Engineer: The target is a bacterial DUF1175 domain-containing protein, with this sequence: MLITMVAGQLSEAPGTQSEPSRALLRRIIGETAVAQLENVDPSWQPEQRDCAGLIRFAYRAAYKALAPEKVARGLWRDNRGRRVAFADAETLVTSNFTLLGRGPETLDQVESGDVIAFRHHALSASGPVFHLMLVLRADDPAHGDAHVIYHPGSPGAELRMGALRDLLKDAPHEWRPASDNPFFLGFFRYREWIHD

The starting minibinder is: MIKLTKKTIKKAFDKLDGEDKKAAEKILDKVEKYLKDDPSIQKAIKKFKKSKKKKDSDKSKNLIYALEYLLNQYLARN

Predicted starting complex, target first:
Amino acid sequence: MLITMVAGQLSEAPGTQSEPSRALLRRIIGETAVAQLENVDPSWQPEQRDCAGLIRFAYRAAYKALAPEKVARGLWRDNRGRRVAFADAETLVTSNFTLLGRGPETLDQVESGDVIAFRHHALSASGPVFHLMLVLRADDPAHGDAHVIYHPGSPGAELRMGALRDLLKDAPHEWRPASDNPFFLGFFRYREWIHD
Amino acid sequence: MIKLTKKTIKKAFDKLDGEDKKAAEKILDKVEKYLKDDPSIQKAIKKFKKSKKKKDSDKSKNLIYALEYLLNQYLARN
Repeated sequence: MLITMVAGQLSEAPGTQSEPSRALLRRIIGETAVAQLENVDPSWQPEQRDCAGLIRFAYRAAYKALAPEKVARGLWRDNRGRRVAFADAETLVTSNFTLLGRGPETLDQVESGDVIAFRHHALSASGPVFHLMLVLRADDPAHGDAHVIYHPGSPGAELRMGALRDLLKDAPHEWRPASDNPFFLGFFRYREWIHD
Repeated sequence: MIKLTKKTIKKAFDKLDGEDKKAAEKILDKVEKYLKDDPSIQKAIKKFKKSKKKKDSDKSKNLIYALEYLLNQYLARN
């Protein structure tokens, strides 16, 4: 009994293993996502190979490597704040990520793991359609242009990757991450990386 | 393992067209500068720069951007 209580106290010591390096998490997320361009990992379930599924897969891989207890707990929160293992695109945006901004100044602030979100009022009876793109940027933001990687959403579609600034000028208007696009929700950061 | 390798570079170049080849050459100039001690990578870069084949694969374009990101990340760490 006493040894177990003392061991529990030592495991709470600062700087042990309770909080993984955010920079290393961002790196693993980006590298995991990019690796799917060459060979899709068989452990990425085929039915989850969509825009939100890429984000969940990359985040799960990073946390599994550095803090597997957070994967076991549930990486995501539902709309009531409960820990869950799965969150759809809407729940990711509304309950798990925090808006950084919609303006052009945000382009210089985004980092690997940040998400670009769009919301379209589809003709579907199930309501609006959310689209998510994953931001990638090298650890030195002063010297690296940001990229985007995303799954287009259709079954069997291949991942796409491009430069973030090219998306602003070359994408169809409804897919441009620009403040004058009413479908563009903004740039979002994982909520647990915003301070508490 | 995610890093710059001969395999990754070769996949990026196999099916490029004119504009994509030009973008790849800029990325390759960075790779050549920072990985100058790897003879197999240097040989692959020289062979690509001499190629005149036309190609239009979106998959090759995706791999070029992936290579650029991975190189930038490598440089940020070193």

Analyst: All structures here, and all judgments of whether binding rises, falls or holds, are computed rather than measured.

Engineer: What does K59R+N62M+Y65E+E68S do to the binder?

Analyst: It comes out behind in the prediction, with no reliable placement on the target. In the parent, all four sit on helix 4: K59 pairs with target E158, N62 hydrogen-bonds to the backbone of L159 and M161, Y65 covers M161 through A163, and E68 hydrogen-bonds to H147. Any of these substitutions could be responsible.

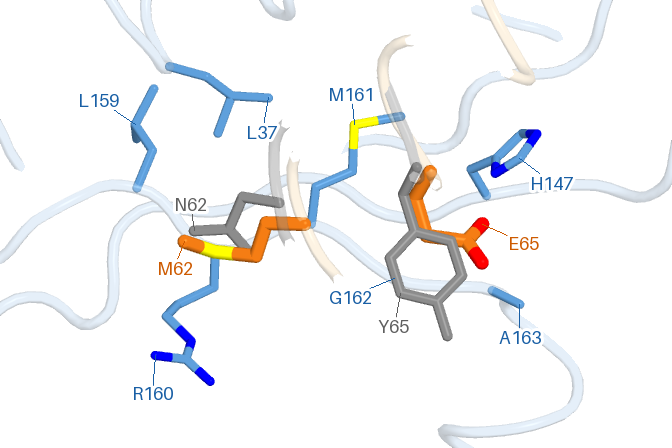
Y65E and N62M near target L37 and L159 through A163, with old side chains gray, new ones orange and target residues blue. Throughout, dashed lines are the polar contacts of just the one model drawn; the text goes by what most predictions agree on, which may be fewer bonds.

Engineer: How about E68D+Q73S?

Analyst: The prediction is about level, so the parent stays. The binder shifts, and the shorter D68 still hydrogen-bonds to target H147. S73 loses glutamine's hydrogen bonds to target D139 and only grazes R27 and A138, suggesting those bonds are dispensable here.

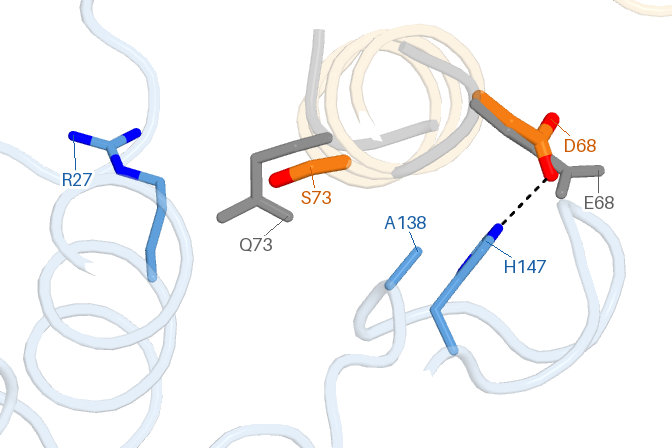
Q73S and E68D near target R27, A138 and H147, with the old binder overlaid on the new pose.

Engineer: And S57K+N62D+Y65N+Q73S?

Analyst: It roughly ties with the parent, which is kept. D62 trades backbone hydrogen bonds for a salt bridge to target R160. N65 still meets H147, M161 and G162 but loses tyrosine's hydrogen bond to D166. S73 again makes little contact, and position 57 has no steady partner. As the binder shifts, its R77 pairs with target E31, so gains and losses may cancel.

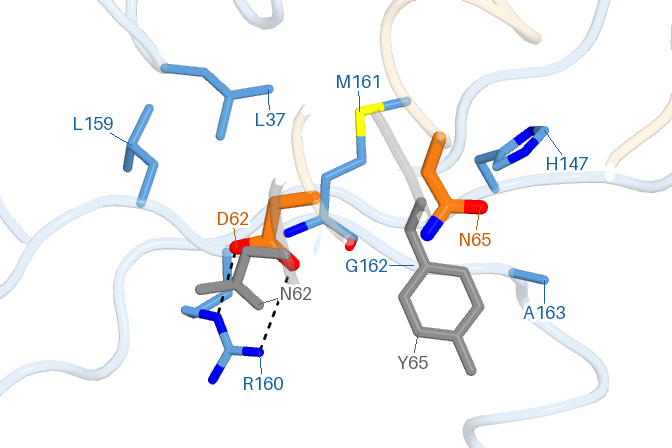
Y65N and N62D beside target H147, R160 and M161.

Engineer: What happens with D17P+I27H+D58K+Q73N?

Analyst: This step falls behind in the prediction, and its binding mode is uncertain. Only Q73 had steady target contacts, and serine was tolerated there, so lost contacts explain little. Proline in a loop or histidine in helix 2 might disturb the binder's fold.

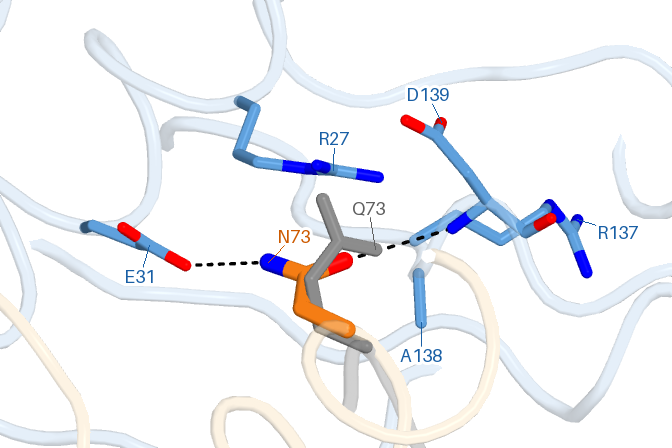
Q73N near target R27, A138 and D139.

Engineer: What about E68L+R77I?

Analyst: The parent stays ahead in the prediction, and the variant finds no dependable pose. Leucine cannot make E68's hydrogen bond to target H147. Isoleucine removes a positive charge close to target R27, which might seem helpful, but R77 also rests against that residue. The two effects can't be separated.

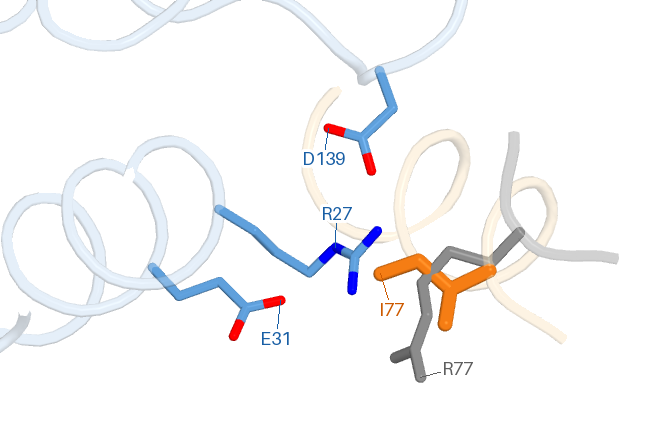
R77I overlaid on the parent's pose, near target R27, E31 and D139.

Engineer: Where does I2L+E68D+Y69E+L70I land?

Analyst: Far behind in the prediction, without a credible pose. The parent's Y69 lies against target G30, V34, L136, R137 and M161, and L70 also touches V34. Putting a charge on that largely nonpolar patch is the likeliest cause, since D68 was tolerated earlier and I2 has no steady contact, though I70 may contribute.

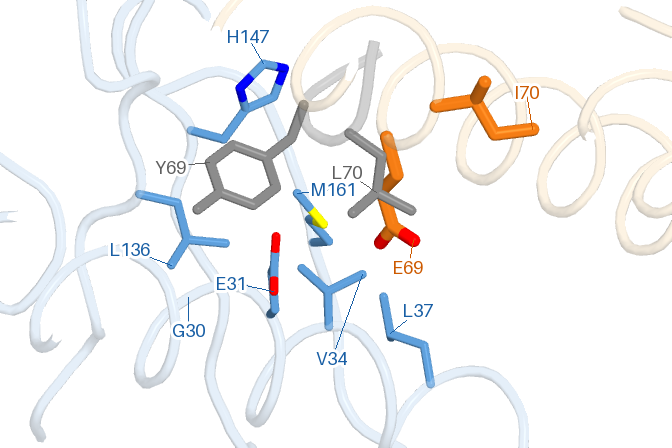
Y69E and L70I overlaid on the parent's pose, near target V34, L136 and M161.

Engineer: How does I2A+E68L+N72L+Q73S fare?

Analyst: It trails the parent in the prediction and cannot be placed reliably. N72 only brushed the target around G144 and H147, and S73 was tolerated before. E68L again removes the hydrogen bond to target H147, making it a suspect, though it never appears alone.

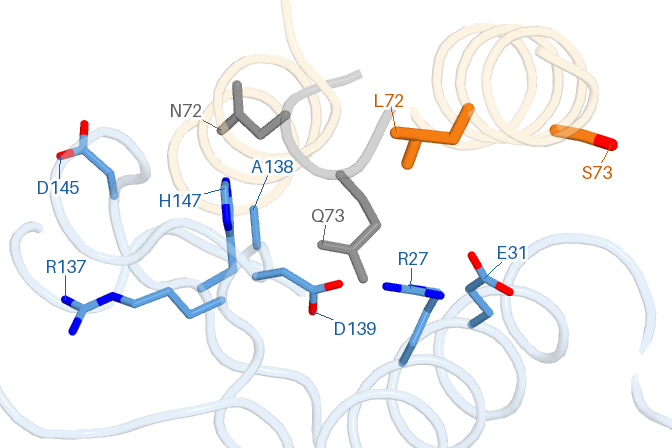
Q73S and N72L overlaid on the parent's pose, near target A138, D139 and H147.

Engineer: And N62F+Y65F+A66S+Y69F?

Analyst: The prediction puts it far behind, with the pose unresolved. Phenylalanine at 62 cannot make asparagine's side-chain hydrogen bonds and may crowd the target's strand. Both tyrosines lose their hydroxyls, and S66 adds polarity beside target V34, L37 and M161. Keeping the rings at 65 and 69 is not enough in this combination.

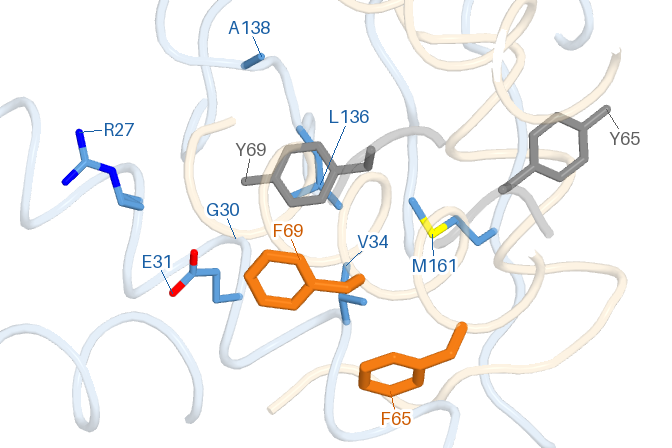
Y69F and Y65F overlaid on the parent's pose, near target V34, L136 and M161.

Engineer: What does S40L+N62D+Y65N+A76S give?

Analyst: It comes out ahead in the prediction and becomes the parent. On helix 3, L40 reaches target E31 and A35, where serine had no steady contact, and binder K47 gains a hydrogen bond to the backbone of E38. D62 pairs with target R160 while bonding to the M161 backbone, and N65 stays against H147, M161 and G162. S76 adds a hydrogen bond to the D140 backbone. N62D+Y65N also appeared in a level step, so S40L, A76S or retaining Q73 may make the difference.

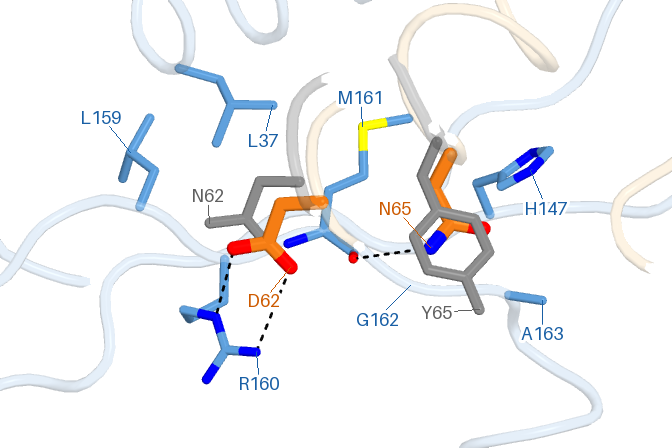
Y65N and N62D near target L37, H147, R160 and M161.

Engineer: From that parent, what about K3V+D38W+L75S+R77S?

Analyst: That lands far behind in the prediction, with no trustworthy pose. The parent's L75 leans on target H143, and its R77 now forms a salt bridge with E31. Serines probably preserve neither interaction. The loop residues K3 and D38 have no steady target contacts.

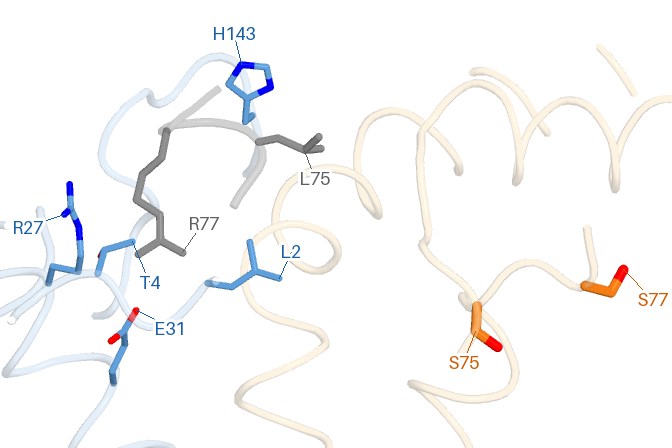
R77S and L75S overlaid on the parent's pose, near target R27, E31 and H143.

Engineer: And L40I+D62Y+Q73N+R77G?

Analyst: The parent comes out far ahead in the prediction, and the variant's position is uncertain. All four substitutions alter contacting residues. Tyrosine at 62 and glycine at 77 cannot form the salt bridges to target R160 and E31, and glycine also tends to loosen a helix.

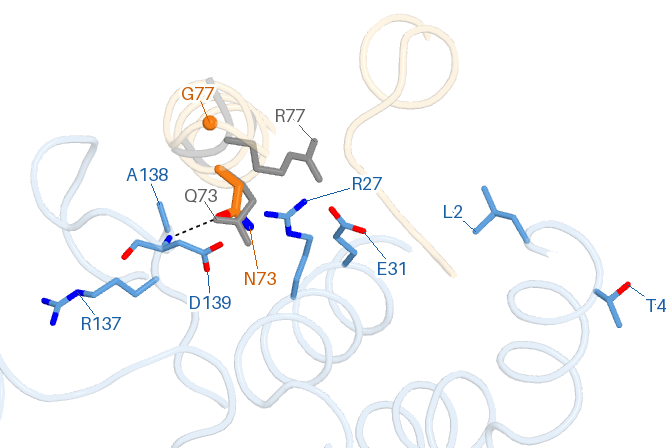
Q73N and R77G near target R27, E31 and D139.

Engineer: How does Y34M+S76Q do?

Analyst: It drops far behind in the prediction and lacks a reliable pose. Glutamine may be too long where S76 hydrogen-bonds to the backbone of target D140. Binder Y34, on helix 2, has no steady target contact but could support the fold, so either substitution may matter.

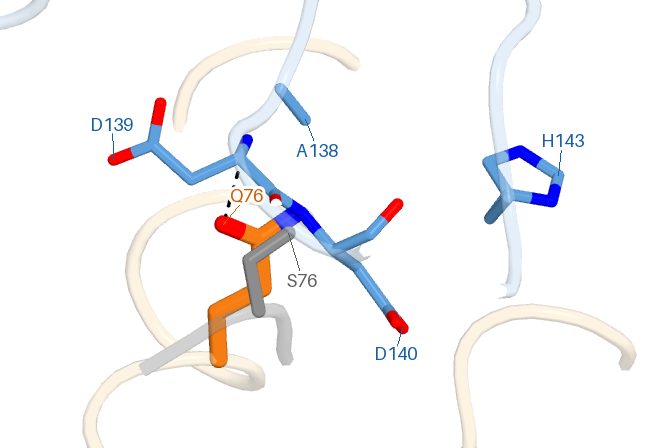
S76Q beside target D139, D140 and H143.

Engineer: What comes of L35M+D38P+E68R+L75Q?

Analyst: This step finishes far behind in the prediction, with no clear binding mode. E68R puts a long, positive side chain where an acid bonded to target H147, and L75Q makes the contact with H143 polar. Binder positions 35 and 38 have no steady target partners, though proline could reshape their loop.

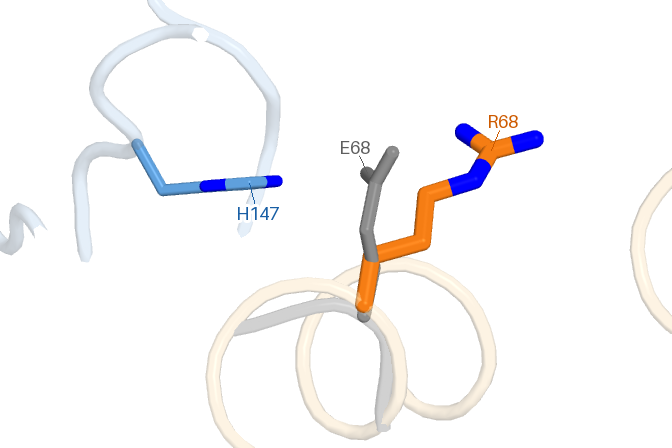
E68R beside target H147.

Engineer: And D38R+D58F+Y69K+N72D?

Analyst: The prediction leaves it far behind, again without a settled pose. Lysine replaces the ring lying against target V34, L136 and M161, a poor setting for charge. N72 hydrogen-bonds to the backbone of target H143 in the parent, and aspartate lacks its donor group. D58 only grazed R160 and D38 had no steady contact, but neither substitution can be cleared.

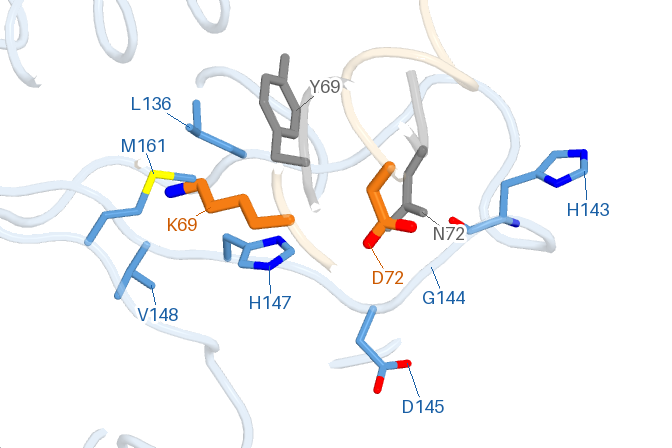
Y69K and N72D overlaid on the parent's pose, near target L136, H143 and M161.

Engineer: What about A44I+D58E?

Analyst: It comes out far ahead in the prediction and is carried forward. Glutamate's extra methylene lets E58 form a salt bridge with target R160, which aspartate only grazed. I44 meets target E38 as alanine did, with more nonpolar surface. The binder shifts, losing D62's bond to the M161 backbone and Q73's contact with A138. The new salt bridge plausibly helps, but neither substitution is isolated.

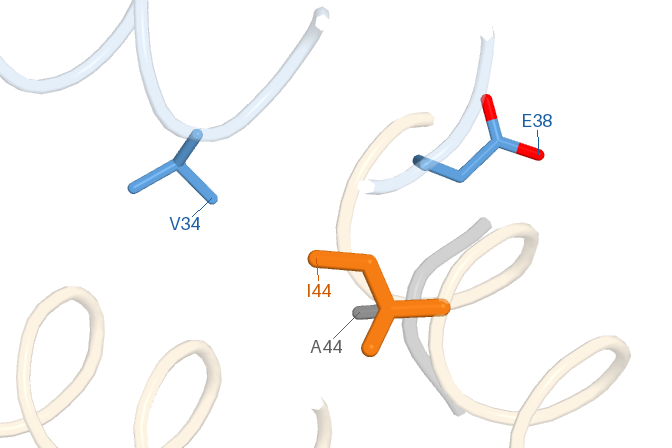
A44I near target V34 and E38.

Engineer: Which design is best overall?

Analyst: That one, which carries S40L+A44I+D58E+N62D+Y65N+A76S. It comes out far ahead of the start in the prediction, with a confidently modelled interface. Its sequence is: MIKLTKKTIKKAFDKLDGEDKKAAEKILDKVEKYLKDDPLIQKIIKKFKKSKKKKDSEKSKDLINALEYLLNQYLSRN

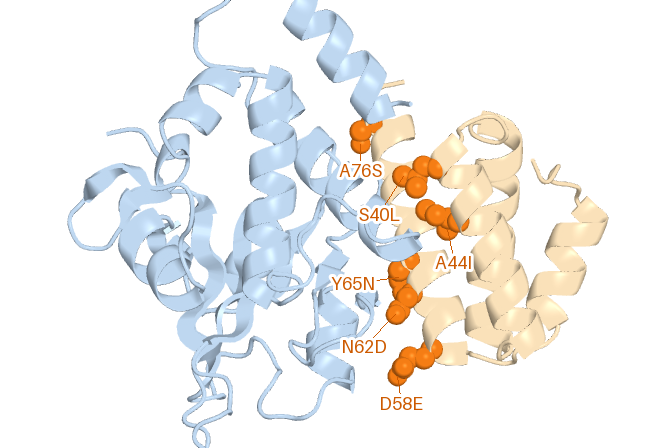
The final complex, with the target pale blue, the binder pale orange and side chains differing from the start as orange spheres.

Engineer: What does this target want from a binder?

Analyst: The predictions favor helix 4 as the main contact surface, with acids at 58 and 62 for target R160 and lysine at 59 for E158. Y69 and L70 cover the nonpolar patch around target V34, while the smaller asparagine suffices at 65. Position 68 favors an acid that hydrogen-bonds to target H147. N72, L75 and S76 meet the target loop from D139 to H143, as does Q73, which can tolerate serine. On helix 3, the favored design sets nonpolar L40 and I44, along with K43 and K47, against target E38.

The predictions disfavor charge at 69, aromatics at 62, and leucine, serine or arginine at 68. Every step replacing R77 also falls behind, despite the like charge of target R27 nearby. These substitutions all come in combinations, so each warning is an inference.